# Shaping an antibody interface on an SseB family protein

A leucine on one of the target's strands lies where CDR-H1 and CDR-H3 of the starting antibody Fv come together. The target is an SseB family protein, or possibly one domain of it, from an unclassified Streptomyces. Every structure and binding verdict here comes from computation, not experiment.

Target sequence: MLGEFRRTAVLVPIDPYGGLWSAHQGGVRWICAFSNEETLARFARTLEDAHRTWEYRTILGARLLDVLVPKLGVPAGVALDAGSEEGVLFPPVEGVVPASAVVDLGGGK

Starting Fv: VH: QVQLVQSGAEVKKPGSSVKVSCKTSGGKFSNAMINWVRQAPGQGPEWMGRVYTSVDYVNYAQKFQGRITITADKSTSTAYMELSSLTSEDTAIYYCARSDLAINPFGFGYWGQGTLVTVSS VL: QSVLTQPPSASGTPGQRVTISCSGSSSNIGSNGVNWYQHLPGTAPKLLMSSNNKRPSGVPARFSGSKSGTSASLAISGLRSEDEADYYCASVDYSGYTNVFGGGTKLTVL

This is the structural model for those sequences.
């Protein structure tokens, strides 16, 4: 799962201020990413803006985890395909993000 | 339809260990977040921990750190919770519960039937 | 000792509206969504309300939820005898990255 994600280009919606769309939950900022336009559209239907055209960037999964997450300066991870049954979280833990971005979530491997 | 089926009830002596299984079907186990929750008589539910099967990471509640082990076997789509050094305060119904991003990653939309563990003093 | 505080009981008569409260702190309800579970004796808990006010598929519209500050509320309008159950609120607590629950409210339909 993780290795495949890292090698995959994903769609990341852009908020009105030019930043990456994210949600905050459990003390973690979750960057929302999508496998394709179909999964992005499914997520968009859960929002008030279901009919708007979404601006997005295409970003390699490895770049999200290794470069963008550490630059946020807060506990952060990636939520892939939110709103879909096949969606998955990549939490800010050892083996997922660089050591500088790891957060102790109270457990281990 | 996602289903979670747990192993049967157990009676244990103080100081022993119990290992409860939770077999899942009807969804992809590779992206599952399987949580363990217990409820003792007269008490509210108590979250014990979760496994992120996508990255094989486990998050434990502080209260159980040191005597709980949560694991997942992807080949059988089965999660396990083992609790050691049992006391009578550990008598409870133990549930596994699945969350996913279709609903809410921390809201438990699918539950096992529960496993009664009785620790007789 | 439950992290979230609920009244231990509530009651109402058929057709009435009942509200169940849930109180937490800034590290849980104040910063995160609230989920509600319905627990009927002899069955597994059921997710009744997600993310404060979102009903999962199959939950009747007479159930509603809200959140304000560090408190949350579940409302049941048009009360029915089958609503007699235990109700639990839950949230995520970011100080320990954990799920936390209320002690439960036993709802009696008179």
């Amino acid at each position: 799962m993780l290795g495949e994600f890292r090698r995959t280009a994903v769609l990341v919606p852009i908020d009105p201020y030019g930043g990456l769309w994210s949600a905050h939950q459990g003390g973690v900022r979750w960057i929302c990413a999508f496998s394709n336009e179909e999964t992005l559209a499914r997520f968009a239907r859960t929002l008030e803006d279901a009919h708007r055209t979404w601006e997005y960037r295409t970003i390699l999964g490895a770049r999200l985890l290794d470069v963008l997450v550490p630059k946020l300066g807060v506990p952060a991870g990636v939520a892939l395909d939110a709103g879909s049954e096949e969606g998955v979280l990549f939490p800010p833990v050892e083996g997922v993000v660089p050591a500088s971005a790891v957060v102790d979530l109270g457990g281990g491997k | 339809q996602v289903q979670l089926v747990q192993s049967g009830a157990e009676v244990k002596k103080p100081g022993s260990s119990v290992k409860v299984s939770c077999k899942t079907s009807g969804g992809k186990f590779s992206n599952a977040m399987i949580n363990w929750v217990r409820q003792a008589p007269g008490q509210g539910p108590e979250w014990m921990g979760r496994v992120y099967t996508s990255v094989d990471y486990v998050n434990y509640a502080q209260k159980f750190q040191g005597r709980i082990t949560i694991t997942a076997d992807k080949s059988t789509s089965t999660a396990y919770m083992e609790l050691s050094s049992l006391t009578s305060e550990d008598t409870a119904i133990y549930y596994c519960a699945r969350s996913d991003l279709a609903i809410n990653p921390f809201g438990f939309g699918y539950w096992g039937q529960g496993t009664l563990v009785t620790v007789s003093s | 000792q439950s992290v979230l505080t609920q009244p231990p009981s509530a009651s109402g008569t058929p057709g009435q509206r009942v509200t169940i409260s849930c109180s937490g702190s800034s590290s849980n309800i104040g910063s995160n969504g609230v989920n509600w579970y319905q627990h009927l004796p002899g069955t597994a808990p059921k997710l009744l309300m997600s993310s404060n006010n979102k009903r999962p598929s199959g939950v009747p519209a007479r159930f509603s939820g809200s959140k304000s500050g560090t408190s949350a509320s579940l409302a049941i309008s048009g009360l029915r005898s089958e609503d007699e159950a235990d109700y639990y609120c839950a949230s995520v607590d970011y100080s320990g990255y954990t799920n936390v629950f209320g002690g439960g409210t036993k709802l009696t339909v008179l």

Numbering runs sequentially along each chain. Antibody residues are marked VH or VL, and unmarked residues belong to the target. That leucine is L89. Around it lie an acidic loop carrying E85 and E86, a turn at G26 and G27, and a glycine-rich tail from D104 to K109.

## The tail, the turn and the acidic loop

The first design is VH Y57F/V58E with VL N32D/Y94F. VH Y57 rests on V93, L105 and G107 and hydrogen bonds to the G107 backbone, while VH V58 pairs with the G108 backbone. VL N32 bonds to the G26 backbone, and VL Y94 covers the turn. Predicted binding is far weaker, with no reliable pose. Adding acids while removing hydrogen-bond donors may suit these backbone-rich surfaces poorly.

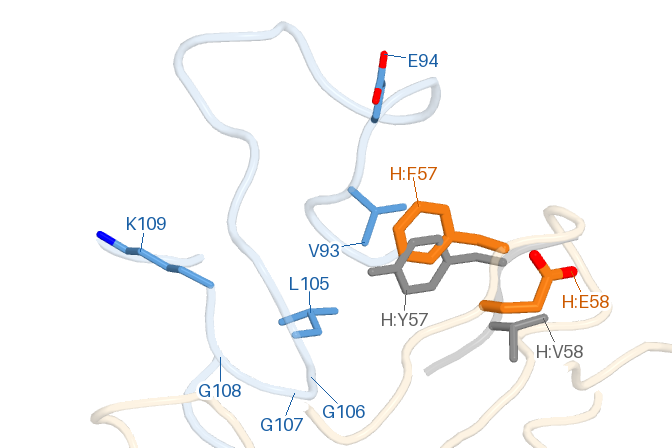
VH Y57F/V58E beside target V93 and L105 to K109, with old side chains gray, new ones orange and target residues blue. Only one of the repeated predictions is pictured each time, with dashes for its possible hydrogen bonds; the text goes by what most predictions agree on, which may be fewer bonds.

Next comes VH N31M/S54W. VH N31 touches V88 and bonds to the backbone of E85, E86 and G87, and VH S54 touches M1. This design is far inferior by the score and finds no dependable placement. Methionine cannot reproduce the amide's hydrogen bonds, which may contribute.

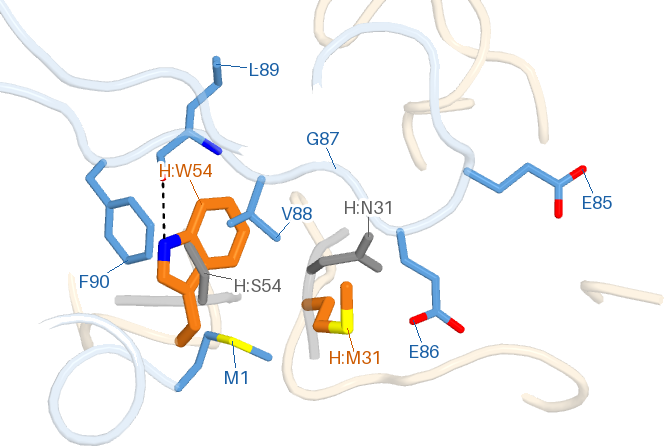
VH N31M/S54W near target M1 and E85 to F90.

VL V92M/Y97V alters CDR-L3, where VL V92 touches G26 and VL Y97 spreads over the turn, V28, V103 and L105. The pair comes out ahead in the prediction and becomes the best design so far. VL M92 only grazes Q25 and G26. VL V97 keeps contact with G26, V28 and L105 and gains a backbone hydrogen bond to G26, while VH bonds to the tail shift or disappear. Losing the ring may let the loop settle closer to the turn, though neither mutation is tested alone.

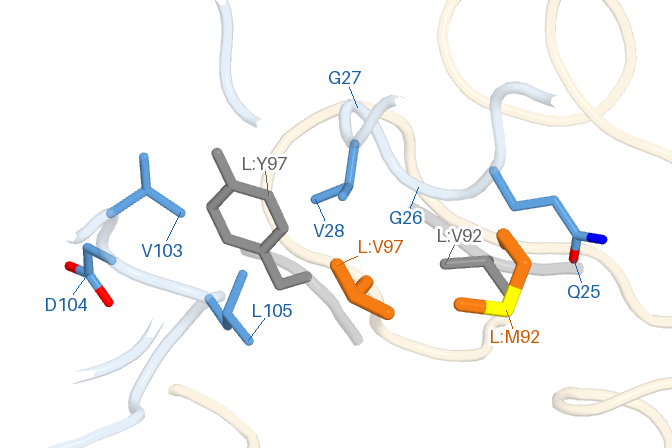
VL V92M/Y97V with target Q25 to V28 and V103 to L105.

On that background, VH Y52L/Y57F is combined with VL G96F/V97M. VH Y52 lies on L89 and P91, VH Y57 on V93, and VL V97 on G26, V28 and L105. VL G96 brushes the turn and tail. The result is expected to be a much weaker binder, and its pose is uncertain. Reshaping both patches at once obscures the cause.

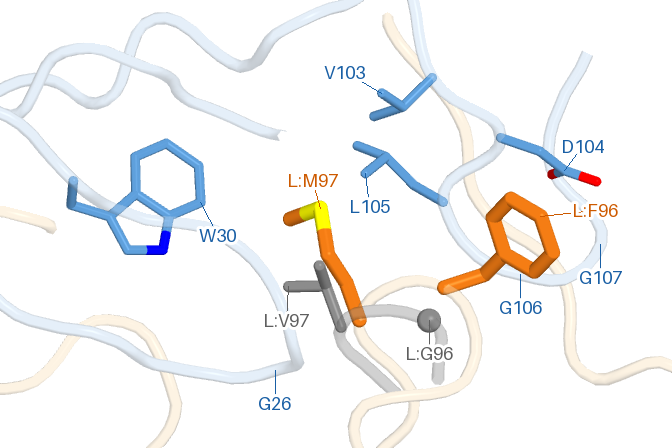
VL G96F/V97M laid onto the earlier design's pose, near target G26, W30 and V103 to G107.

VL S31G/G96D changes marginal contacts: VL S31 skims H24, and VL G96 skims G26, L105 and G106. The design falls far behind in the prediction, without a trustworthy pose. The new aspartate might be repelled by nearby D104, although the added glycine could also loosen CDR-L1.

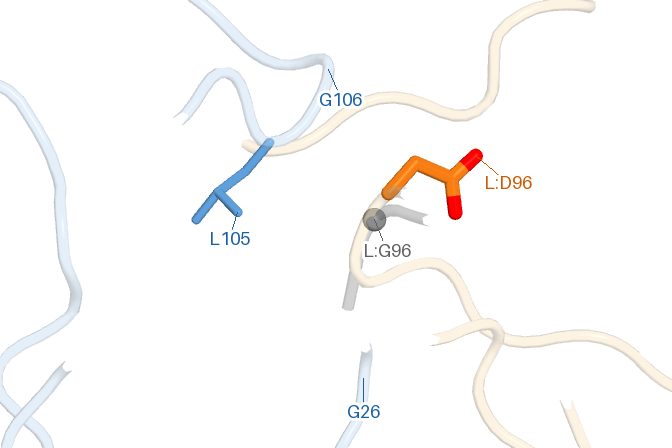
VL G96D beside target G26, L105 and G106.

## The strands around L89

In VH V58A/P105L with VL G33P, only VH P105 has a steady contact beforehand, with L89. Predicted binding is much stronger, and all three mutations carry forward. VH L105 now reaches W30 as well as L89, VL P33 rests on Q25, and VH A58 restores the backbone bond to G108. Framework residues VH Y60 and VH Q65 bond to G106. Leucine plausibly covers the hydrophobic strand surface more fully, but the credit belongs to the set.

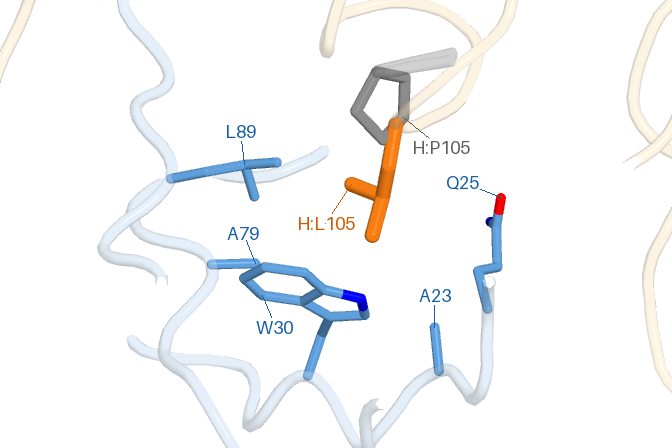
VH P105L among target A23, Q25, W30, A79 and L89.

The next design is VH Y57L/L101I with VL S31R/V97L. VH Y57 lines V93 and the tail, and VH L101 covers G87, V88 and L89 while bonding to the G83 backbone. VL S31 brushes H24, and VL V97 meets G26, V28, W30 and L105. By the score this is greatly inferior, and no convincing complex forms. Even swaps among similar hydrophobic residues alter branching and reach, which may matter in snug sites.

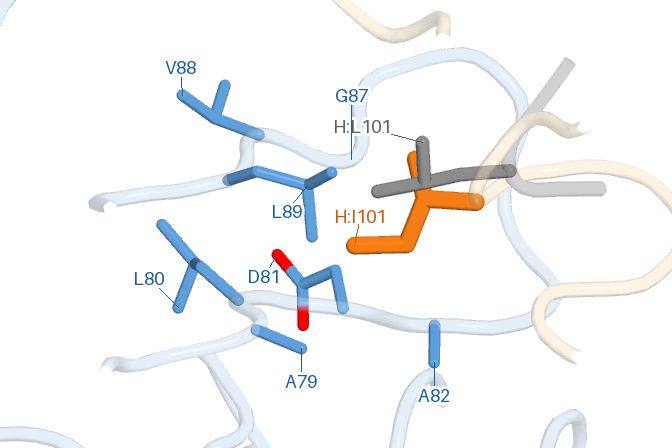
VH L101I near target A79 to A82 and G87 to L89.

## Charged residues at the rim

VH Y52F/D100S is paired with VL Y94S/G96R. VH Y52 sits on L89 and P91, and VH D100 has no stable partner. VL Y94 and VL G96 make backbone bonds to G27 and G26, respectively. This design is expected to be a stronger binder and becomes the best design so far. VH F52 keeps the same contacts, while VL S94 scarcely reaches the turn. VH S100 hydrogen bonds to E85, and VL R96 forms a salt bridge with D104 and lies along L105 and G106. Removing an acid and adding a base probably suits this acidic rim, though the individual effects are unresolved.

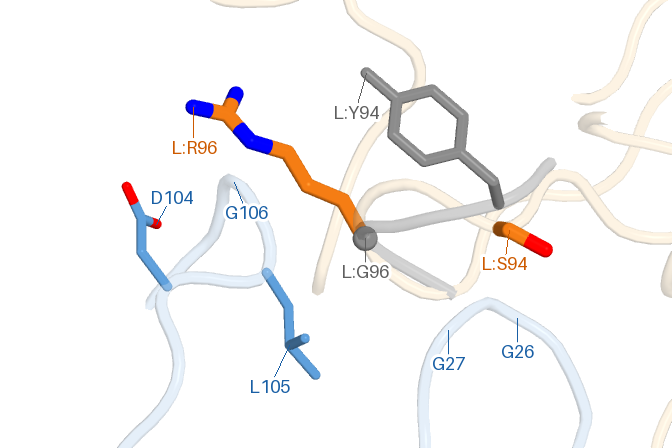
VL Y94S/G96R with target G26, G27 and D104 to G106.

VH N31D/Y57N with VL V97Q follows. VH N31 bonds to the E86 backbone and touches V88, VH Y57 lines V93 and the tail, and VL V97 nestles against G26, V28, W30 and L105. Predicted binding is far weaker, with no settled pose. An acid facing E86 and polar groups in hydrophobic sites are all plausible liabilities.

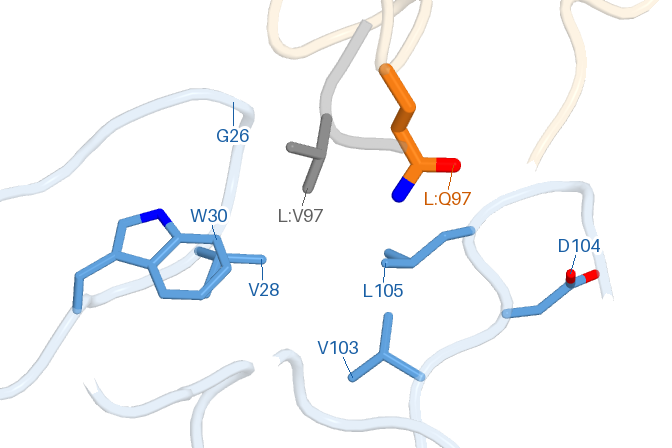
VL V97Q laid onto the earlier design's pose, near target G26, V28, W30 and L105.

Another design, VH F52V/S100H with VL V97T, replaces the ring on L89 and P91, the serine bonded to E85 and the valine beside V28 and W30. It comes out far behind in the prediction and cannot be placed reliably. Valine offers less surface than phenylalanine, and threonine puts a hydroxyl among nonpolar neighbors. Either could be costly.

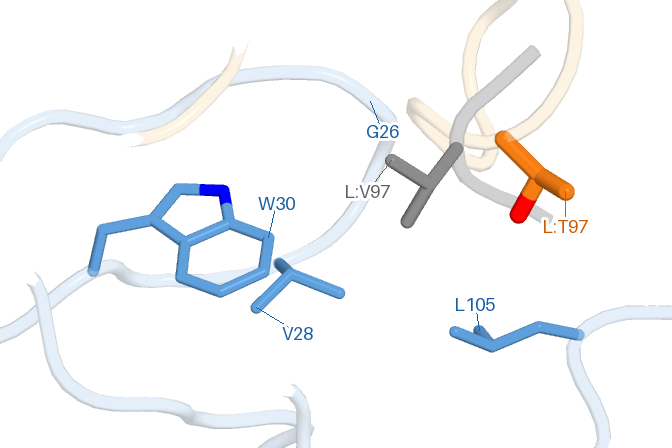
VL V97T laid onto the earlier design's pose, beside target G26, V28, W30 and L105.

## Side chains along the loops and chain ends

VH N31I/D56W/L101N comes with VL P33Y. VH N31 engages E86 and V88, VH D56 grazes G108 and K109, VH L101 covers G87 to L89, and VL P33 touches Q25. The design is inferior by the score. VH I31 and VH N101 have no steady contacts, VH W56 remains marginal, and VL Y33 still meets Q25. CDR-H3 gains bonds to Q25 but loses those to S84 and E85, suggesting that it slips away from the acidic loop.

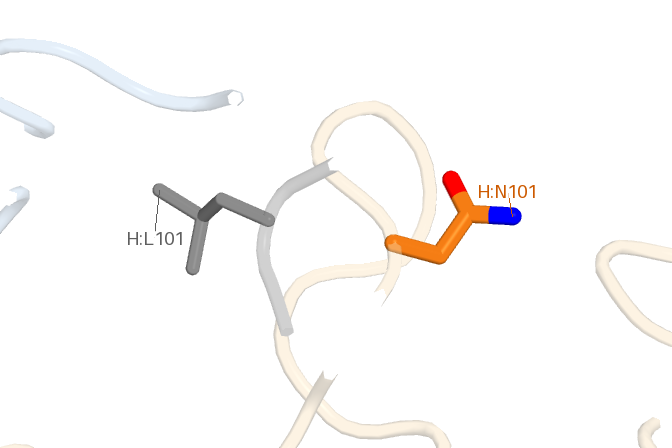
VH L101N, with the old binder laid onto the new pose and no target residue close enough to draw.

VH Y57D with VL P33L exchanges the ring along V93 and the tail and the proline on Q25. A weaker binder is expected. VL L33 keeps the Q25 contact. VH D57 still touches V93 and gains a salt bridge to K109, but gives up L105, G107 and G108, and the VH A58 backbone bond also goes. The charge pair seems a poor substitute for a broad ring, although the VL mutation may share responsibility.

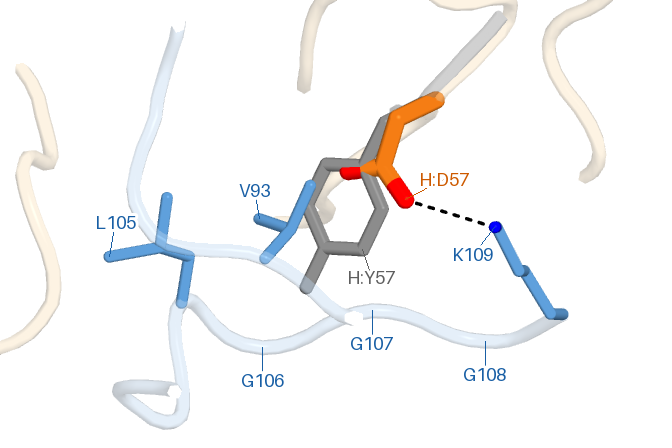
VH Y57D beside target V93 and L105 to K109.

VH N31R with VL R96L replaces the amide bonded to E86 and the arginine paired with D104. Predicted binding is about the same, so neither is adopted. VH R31 preserves the E86 backbone bond and V88 contact and reaches M1. VL L96 trades the salt bridge for a G26 backbone bond and contact with G27, P75 and V103, keeping L105. Gains and losses may cancel.

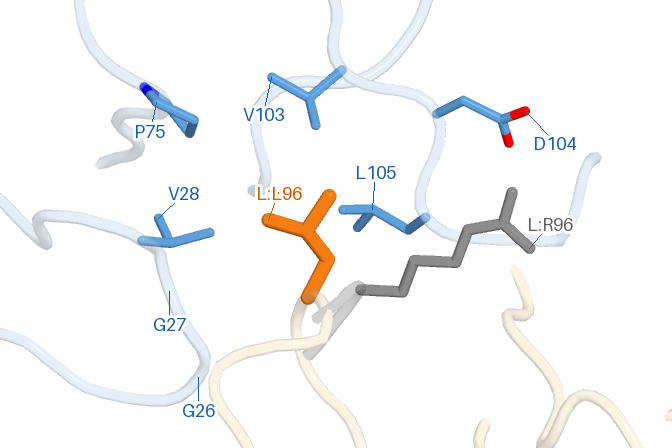
VL R96L among target G26 to V28, P75 and V103 to L105.

In VH S54R/A102M, the outgoing serine bonds to the L89 backbone, while the alanine bonds to the S84 backbone and touches S84 and E85. The design comes out level in the prediction and is set aside. VH R54 bonds to the M1 backbone and touches V88 and F90, VH M102 lies on G83 and E85, and VH R98 gains a salt bridge to E85. These contacts appear to offset the lost hydrogen bonds and no more.

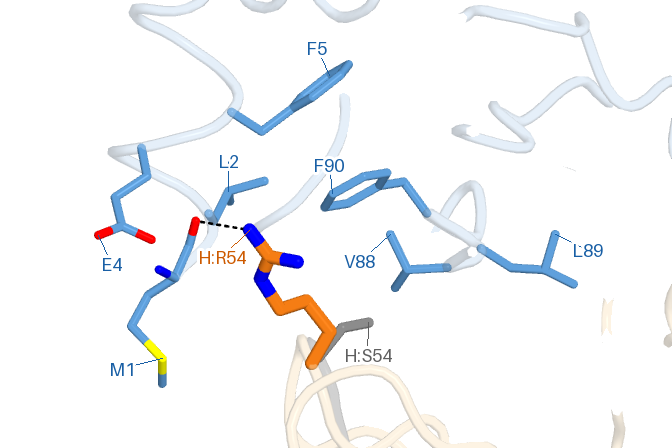
VH S54R near target M1, L2 and V88 to F90.

VH K28R is combined with the reversions VL S94Y/R96G. VH K28 touches M1, VL S94 grazes the turn, and VL R96 pairs with D104. By the score there is little difference, and the best design so far stands. VH R28 only brushes M1, while VL Y94 and VL G96 recover their backbone bonds to the turn. The salt bridge thus looks dispensable, hinting that VH Y52F/D100S supplied more of the earlier gain.

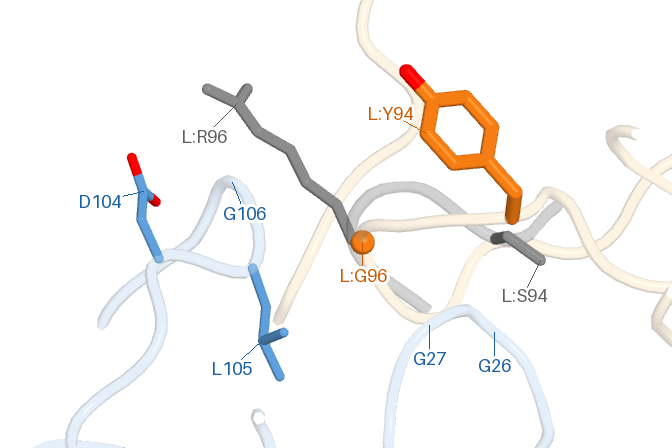
VL S94Y/R96G with target G26, G27 and D104 to G106.

## The whole interface

The best design overall carries VH Y52F/V58A/D100S/P105L and VL G33P/V92M/Y94S/G96R/Y97V. It is expected to bind far more strongly than the starting Fv, and its interface is modelled with confidence.

Final Fv: VH: QVQLVQSGAEVKKPGSSVKVSCKTSGGKFSNAMINWVRQAPGQGPEWMGRVFTSVDYANYAQKFQGRITITADKSTSTAYMELSSLTSEDTAIYYCARSSLAINLFGFGYWGQGTLVTVSS VL: QSVLTQPPSASGTPGQRVTISCSGSSSNIGSNPVNWYQHLPGTAPKLLMSSNNKRPSGVPARFSGSKSGTSASLAISGLRSEDEADYYCASMDSSRVTNVFGGGTKLTVL

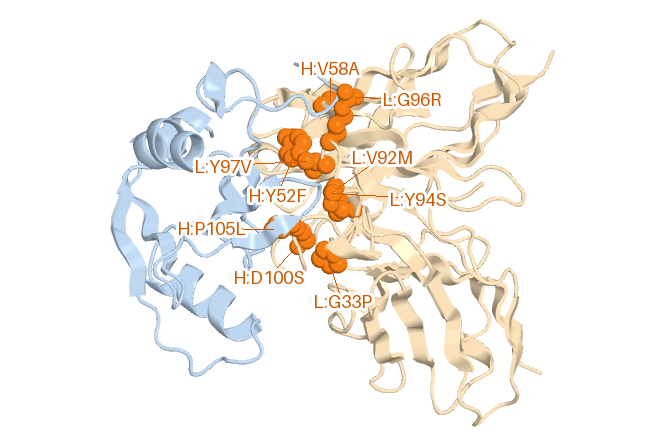
The final complex, with the target pale blue, the binder pale orange and side chains that differ from the start as orange spheres.

The predictions favor hydrophobic cover for the strands and their edges: an aromatic ring at VH 52 over L89 and P91, leucine at VH 101 along G87 to L89, and leucine at VH 105 against W30. They also favor valine at VL 97 beside V28 and W30, and proline at VL 33 on Q25. The tail suits tyrosine at VH 57, with backbone hydrogen bonds from VH 58 and VH 60. The acidic loop suits a side-chain donor at VH 31, either asparagine or arginine, and serine at VH 100. VL 96 is more permissive, accepting arginine, leucine or glycine.

The changes to avoid are acids facing E85, E86 or D104, polar replacements at VH 101 or VL 97, and loss of the rings at VH 52 or VH 57. Because every mutation is tested alongside others, these preferences remain inferences from the computed outcomes.